# Mutating a minibinder against Weissella YajD

The target is the putative HNH nuclease YajD from Weissella: MPRVHRCYYHDCRKTVSLGERYCDEHAGLIQRNTQSDKDYDNRRHRDVERDNRHRFYKSKPWRKLRLIILDRDMNLCQYCALNNRVTVADMVDHIVPREVDESMELEADNLVASCNSCHRLKQDWEQRHYGTGQRNKLDSNAILIKDIHFIKEVFKDAKN

The starting minibinder is: QFDPERARRQFMEALERFRNGGGGGRGTLDLDNPEDREAYEKLRRQQREIRREMREEERRQRQ

Folding the sequences together gives this model.
């Protein structure tokens, strides 16, 4: 019998081969909002979100925790490490993005050191999985992925 | 005299040099490549020595 496991999408009972996380139905699933030319409404929303992000990343609790995480991770990208690569980290990334769940924004278990290339790939994946990003609508049914081993494939093509 | 911050900076500078011109491309070591693996293991040994020296210096300062 070939080795299989269940699709990681919630309430999905389909099986997938080892090394894949989602069945064909859910592997490319992205709740895409077709952003119309409603720039007027989105600009006001974007300004508020930008101000909130700026305030968070300047905060003393964040700045202290960022240094702790970089030391914990030896300044090496933890996403690159999933694919046997050693790369100097450039930043600290939220595994579950703040936009998806702010309650974990200062939890060390939700933070990893990351290089810019992996962070960019992660953001693209987050947009497809959670609906994050400007002009997109969050998918309230998306499974929270807290273990980065489940998204190892996202980082295979990182370029540093 | 051992300086923990200088030691950490030396390690990061070694990795940055590899990032800018190392055999694994733009500063990424590919551990499936034998030359990159050997270079990484050398950096790992240096890091372990630095951490050991940091712990020993902290012990002396407490006494």
């Amino acid at each position: 019998m070939p080795r299989v496991h269940r699709c990681y999408y919630h309430d999905c009972r389909k099986t997938v081969s080892l090394g894949e996380r989602y069945c064909d139905e859910h592997a490319g699933l992205i709740q895409r909002n077709t952003q119309s030319d409603k720039d007027y409404d989105n600009r006001r929303h974007r300004d508020v979100e930008r101000d909130n992000r700026h305030r968070f990343y300047k905060s003393k609790p964040w700045r202290k925790l960022r240094l702790i995480i970089l030391d914990r991770d030896m300044n090496l990208c933890q996403y690159c490490a999933l694919n046997n690569r050693v790369t100097v980290a450039d930043m600290v990334d939220h595994i579950v993005p703040r936009e998806v769940d702010e309650s974990m924004e200062l939890e060390a278990d939700n933070l990893v050191a990351s290089c810019n290339s992996c962070h960019r790939l992660k953001q693209d994946w987050e947009q497809r999985h959670y609906g994050t990003g400007q002009r997109n609508k969050l998918d309230s049914n998306a499974i929270l992925i807290k273990d980065i081993h489940f998204i190892k494939e996202v980082f295979k093509d990182a370029k540093n | 005299q051992f300086d923990p911050e200088r030691a950490r900076r030396q390690f990061m500078e070694a990795l940055e040099r590899f990032r800018n011109g190392g055999g694994g491309g733009r500063g990424t070591l590919d551990l499936d490549n034998p030359e990159d693996r050997e270079a990484y293991e050398k950096l790992r040994r240096q890091q372990r020595e630095i951490r050991r020296e940091m712990r020993e210096e902290e012990r002396r300062q407490r006494q």

All structures and effects on binding described here are computer predictions, not laboratory measurements.

## Round 1: F11H

Phe11, in the binder's first helix, only grazes the target's Met74. With F11H, the binder is predicted to hold the target less tightly. The variant has no reliable placement on the target, and so faint an original contact does not explain the loss. The starting design remains the incumbent, the best so far and the basis for the next mutation.

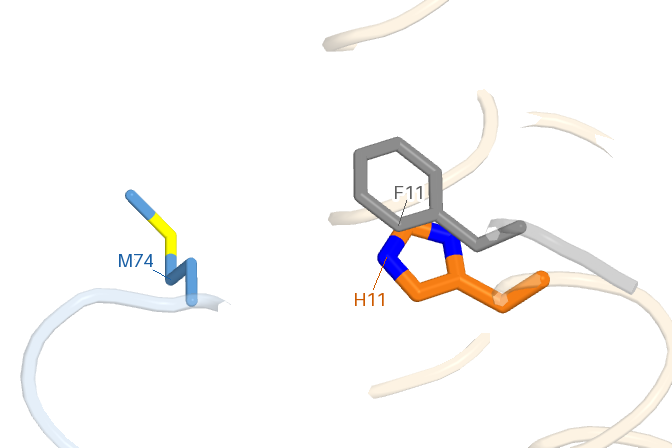
F11H overlaid on the earlier pose near target Met74, with the old side chain gray, the new one orange and the target's residues blue. Only one of the repeated predictions is pictured each time, with dashes for its possible hydrogen bonds; the text follows the consensus of the predictions, so the two can differ.

## Round 2: R19Y

Further along that helix, Arg19 brushes the target's Val88. Bottom line on R19Y: poorer predicted binding. No convincing bound arrangement emerges, and Arg19 stays. Tyrosine is stiffer than arginine and uncharged, so it may be a poorer neighbor for the target's acidic Asp90.

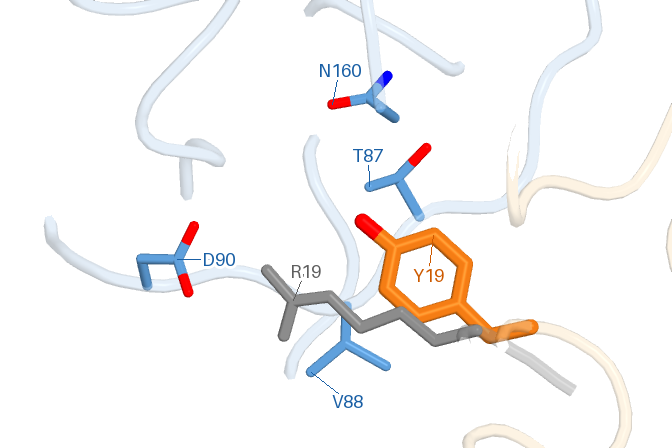
R19Y with target Thr87, Val88, Asp90 and Asn160.

## Round 3: L15Q

Leu15, also in the first helix, rests against the target's Val88. L15Q, applied to this binder, yields a looser predicted complex and is dropped. Its contacts are uncertain, but a polar amide is probably a poor substitute for leucine against the hydrocarbon side chain of valine.

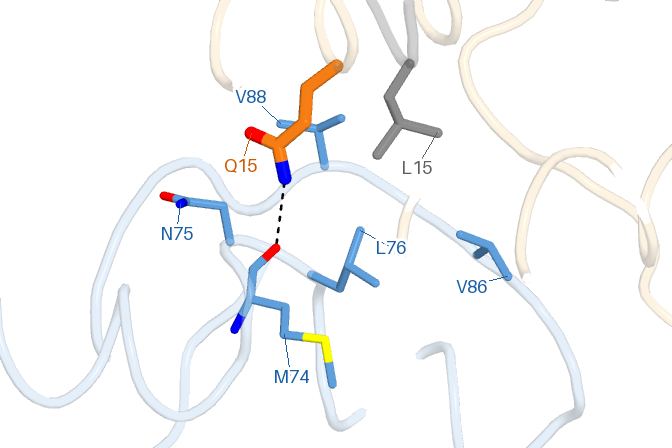
L15Q with target Met74, Asn75, Leu76, Val86 and Val88.

## Round 4: F18L

Phe18 sits in the first helix with no consistent target contact. With F18L, the modelled binder appears to bind more tightly, and it becomes the incumbent. Leu18 makes no consistent contact at this stage either, so the contacts leave the gain unexplained.

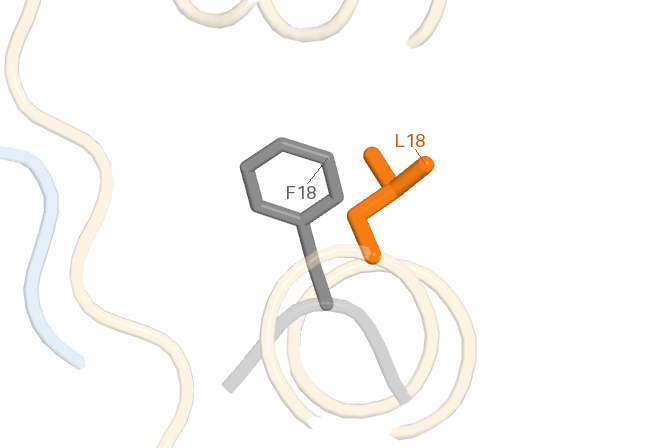
F18L, with the old binder overlaid on the new pose and no target residue near enough to draw.

## Round 5: D30P

Asp30, in the loop between the binder's helices, lightly touches the target's Asn84. Bottom line on D30P: much poorer predicted binding, so Asp30 stays. The variant finds no dependable pose. The flanking binder residues, Leu29 and Leu31, normally hydrogen-bond to the target backbone to backbone, and proline's ring may restrict the loop in a way that misaligns them.

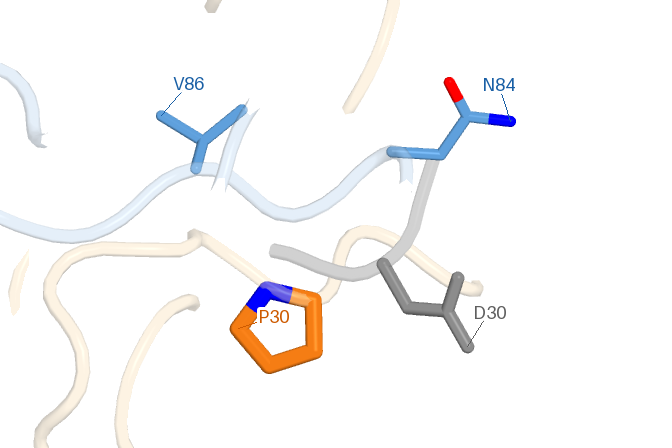
D30P overlaid on the earlier pose, with target Asn84 and Val86.

## Round 6: I50Y

Ile50, in the binder's second helix, has no lasting contact with the target. Applying I50Y yields a binder predicted to be tighter, and the incumbent now carries F18L and I50Y.

Tyr50 hydrogen-bonds to the target's Asp71 and lies against its Met74. The longer side chain probably bridges a gap that isoleucine cannot, offering an aromatic ring to the methionine and a hydroxyl to the carboxylate.

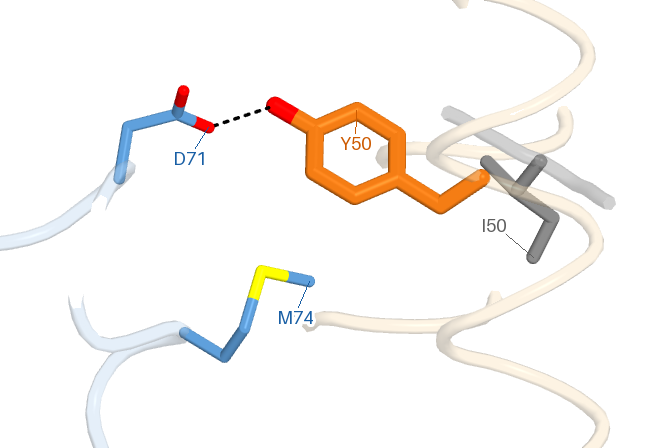
I50Y with target Asp71 and Met74.

## Round 7: L15E

In the incumbent, Leu15 nestles against the target's Asn75 and Val88. With L15E, the binder is expected to bind far less tightly, and the mutation is discarded. There is no trustworthy pose to inspect. As with glutamine, the likely problem is a polar group at a hydrophobic contact, and glutamate adds a charge that is costly to pull out of water.

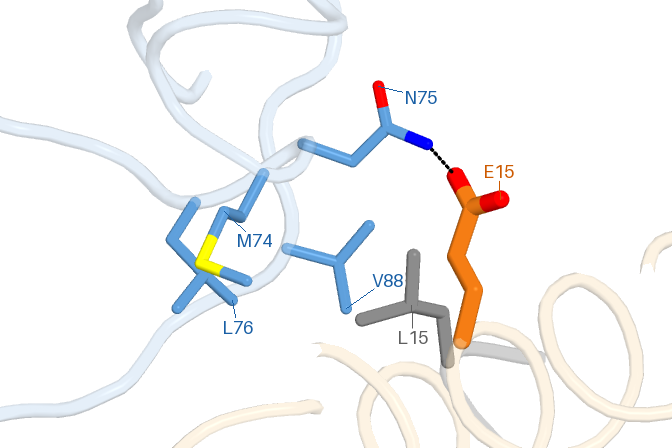
L15E with target Met74, Asn75, Leu76 and Val88.

## Round 8: L29V

Leu29, in the binder's loop, both packs against the target's Val86 and shares a backbone hydrogen bond with it. Bottom line on L29V: much poorer computed binding, so Leu29 stays. The variant cannot be placed with any certainty. Valine is still hydrophobic, but it is shorter and branches next to the backbone, so it may lack the reach or shape this spot requires.

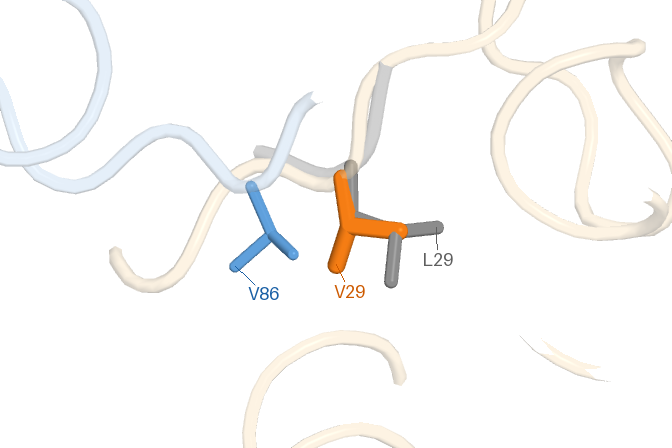
L29V with target Val86.

## Round 9: L29E

L29E puts an acid in place of the same leucine against target Val86. Applied to the incumbent, it yields a far looser binder in the prediction and is set aside. No clear binding mode emerges. Glutamate has the length that valine lacks, but its carboxylate presumably makes a poor partner for a nonpolar surface.

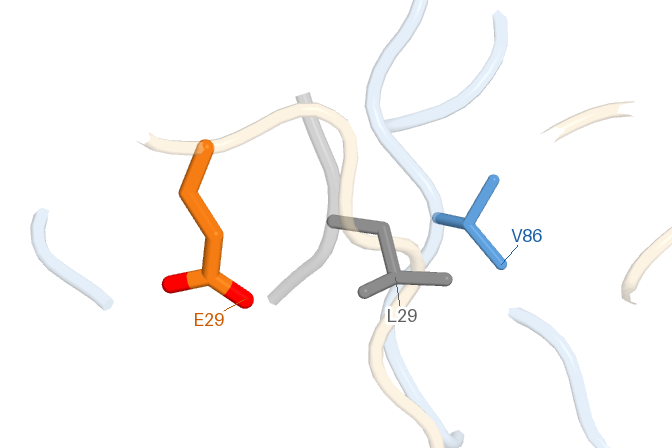
L29E overlaid on the earlier pose, with target Val86.

## Round 10: L31H

The loop's Leu31 forms a backbone hydrogen bond with the target's Asn84 and presses against both that residue and Val86. With L31H, the binder is predicted to grip far less tightly, so Leu31 is retained. The new contacts are unresolved. Histidine's flat, polar ring probably cannot reproduce leucine's fit, which could also unsettle the backbone pairing.

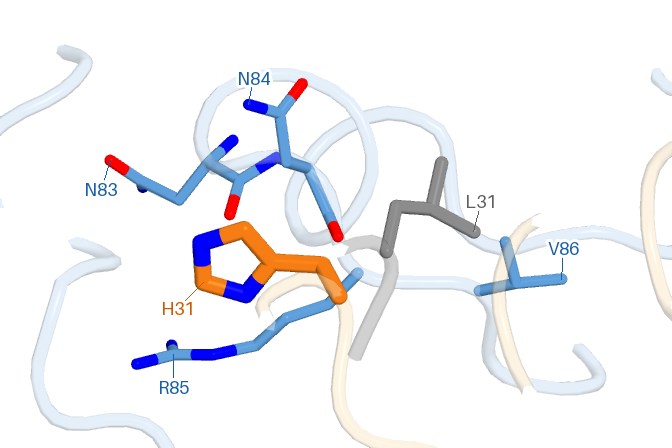
L31H overlaid on the earlier pose, with target Asn83, Asn84, Arg85 and Val86.

## Round 11: R51L

Arg51, in the second helix, hydrogen-bonds to the backbone of the target's Arg72 and leans on its Met74. Bottom line on R51L: much poorer predicted binding, and the incumbent stands.

Leu51 keeps no regular contact with the target, and the binder shifts. Its Met12 now meets target Val88, its Asp32 hydrogen-bonds to target Asn84, and its Arg44 reaches target Met74. Meanwhile, binder Phe11, Leu15 and Leu18 lose their packing against target Met74, Asn75 and Val88, respectively. Arginine's long stalk and hydrogen-bonding tip seem to anchor the whole arrangement, and the new contacts apparently do not compensate.

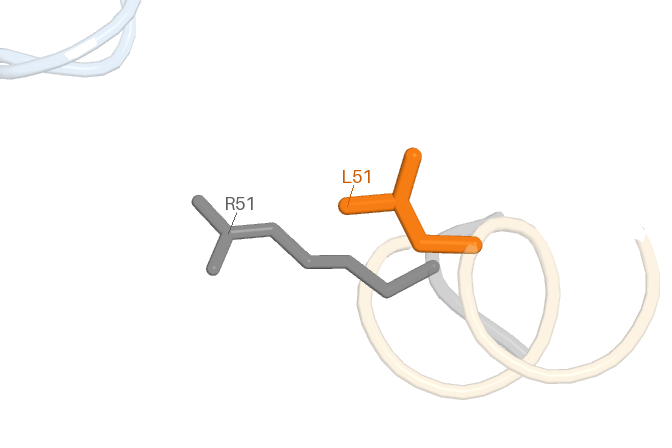
R51L, with the old binder overlaid on the new pose and no target residue near enough to draw.

## Round 12: Y50F

The binder's Tyr50 touches target Met74 and hydrogen-bonds to target Asp71, and Y50F removes only its hydroxyl. The mutation yields a binder computed to be looser, so Tyr50 stays.

Phe50 has no persistent contact, even with Met74. Binder Phe11 also lets go of target Met74, and binder Leu15 of target Val88. The hydroxyl's bond to Asp71 may therefore hold the ring in place and help seat the first helix too.

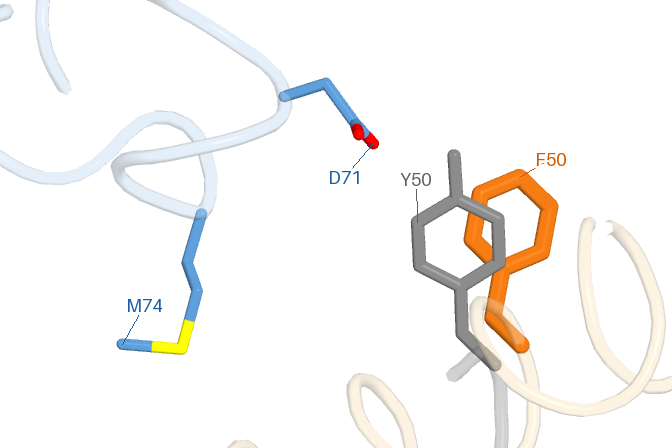
Y50F with target Asp71 and Met74.

## Round 13: L29G

L29G removes the side chain that the binder's Leu29 lays against target Val86. With this mutation, the modelled binder appears to bind far less tightly, and the incumbent is unchanged. The variant has no well-defined pose. Glycine could in principle keep the backbone hydrogen bond, but it gives up packing and adds flexibility. Together with valine and glutamate, it suggests that both leucine's shape and its hydrophobicity matter.

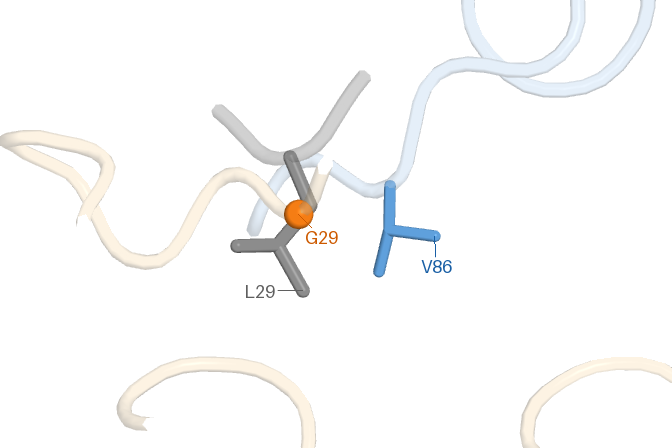
L29G with target Val86.

## Round 14: Y40Q

Tyr40, in the second helix, joins the binder's loop leucines around the target's Val86. Bottom line on Y40Q: a large drop in predicted binding, so Tyr40 is kept. Where the variant sits is unclear, but a flexible amide probably cannot cover the valine as a broad aromatic ring does.

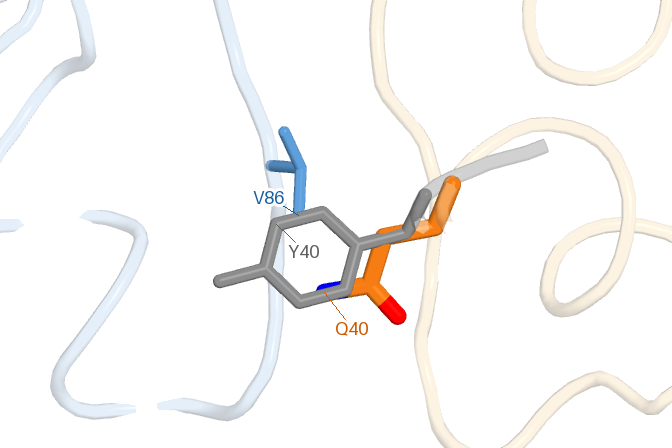
Y40Q with target Val86.

## Round 15: T28I

The loop's Thr28 hydrogen-bonds to the target's Thr87 and sits against its Arg85 and Asn160. T28I, applied to the incumbent, yields a far looser predicted binder and is not carried forward. No credible pose results. Isoleucine keeps threonine's branching but trades the hydroxyl for extra hydrocarbon, so a lost hydrogen bond, crowding or both could be responsible.

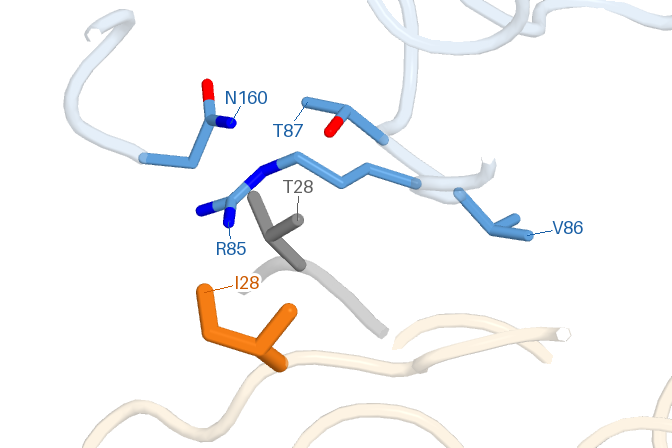
T28I with target Arg85, Val86, Thr87 and Asn160.

## Round 16: F11H

F11H comes up again, now in a binder carrying Leu18 and Tyr50, where Phe11 packs against the target's Met74. With F11H, this binder is predicted to bind far more tightly, and it becomes the incumbent.

His11 also packs against Met74, so the contacts alone do not explain the gain. The contrast with round 1 suggests that the smaller, more polar ring suits the surroundings created by F18L, I50Y or both. No variant separates those possibilities.

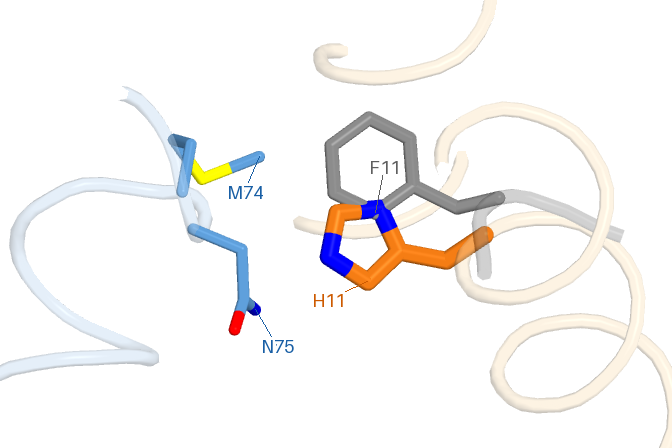
F11H with target Met74 and Asn75.

## F11H, F18L and I50Y together

The best design overall carries these three mutations. It is predicted to bind far better than the starting design, with a well-defined interface.

Its sequence is: QFDPERARRQHMEALERLRNGGGGGRGTLDLDNPEDREAYEKLRRQQREYRREMREEERRQRQ

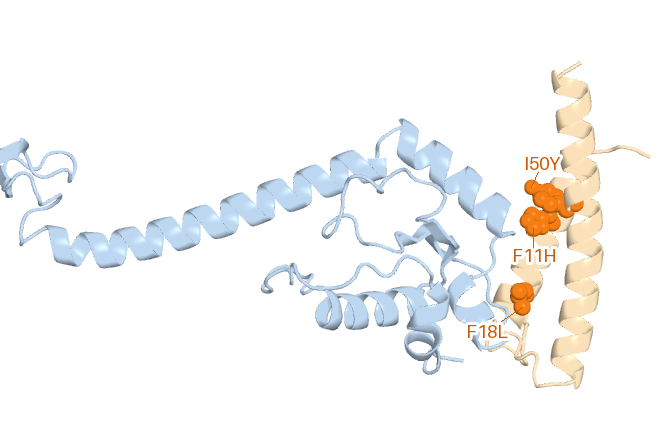
The whole final complex, with the target pale blue, the binder pale orange and the side chains changed by F11H, F18L and I50Y as orange spheres.

## What YajD wants from a binder

The predictions favor a loop that pairs its backbone with the target's Asn84 and Val86. Binder Leu29 and Leu31 make those bonds and, with the aromatic Tyr40, surround Val86, while the small hydroxyl-bearing Thr28 bonds to target Thr87. Avoid shortening or charging position 29, polar replacements at 31 and 40, isoleucine at 28 and proline at 30.

At the target's Val88, they favor aliphatic packing from the binder's Leu15 and Leu18, and disfavor an amide or acid at 15. Position 19 does better with a long, positive side chain than with tyrosine: in the final model, Arg19 touches target Val88, hydrogen-bonds to the backbone of target Ala89 and forms a salt bridge with target Asp90.

Around the target's Asp71 and Met74, they favor side chains that combine packing surface with polar groups. Binder His11, Gln47, Tyr50 and Arg51 all gather on Met74. Tyr50 also hydrogen-bonds to Asp71, while Arg51 forms a salt bridge with it and bonds to the target backbone at Asp71 and Arg72. Avoid purely hydrophobic residues at 50 and 51, and bear in mind that histidine at 11 is favored here only in the binder that already has Leu18 and Tyr50.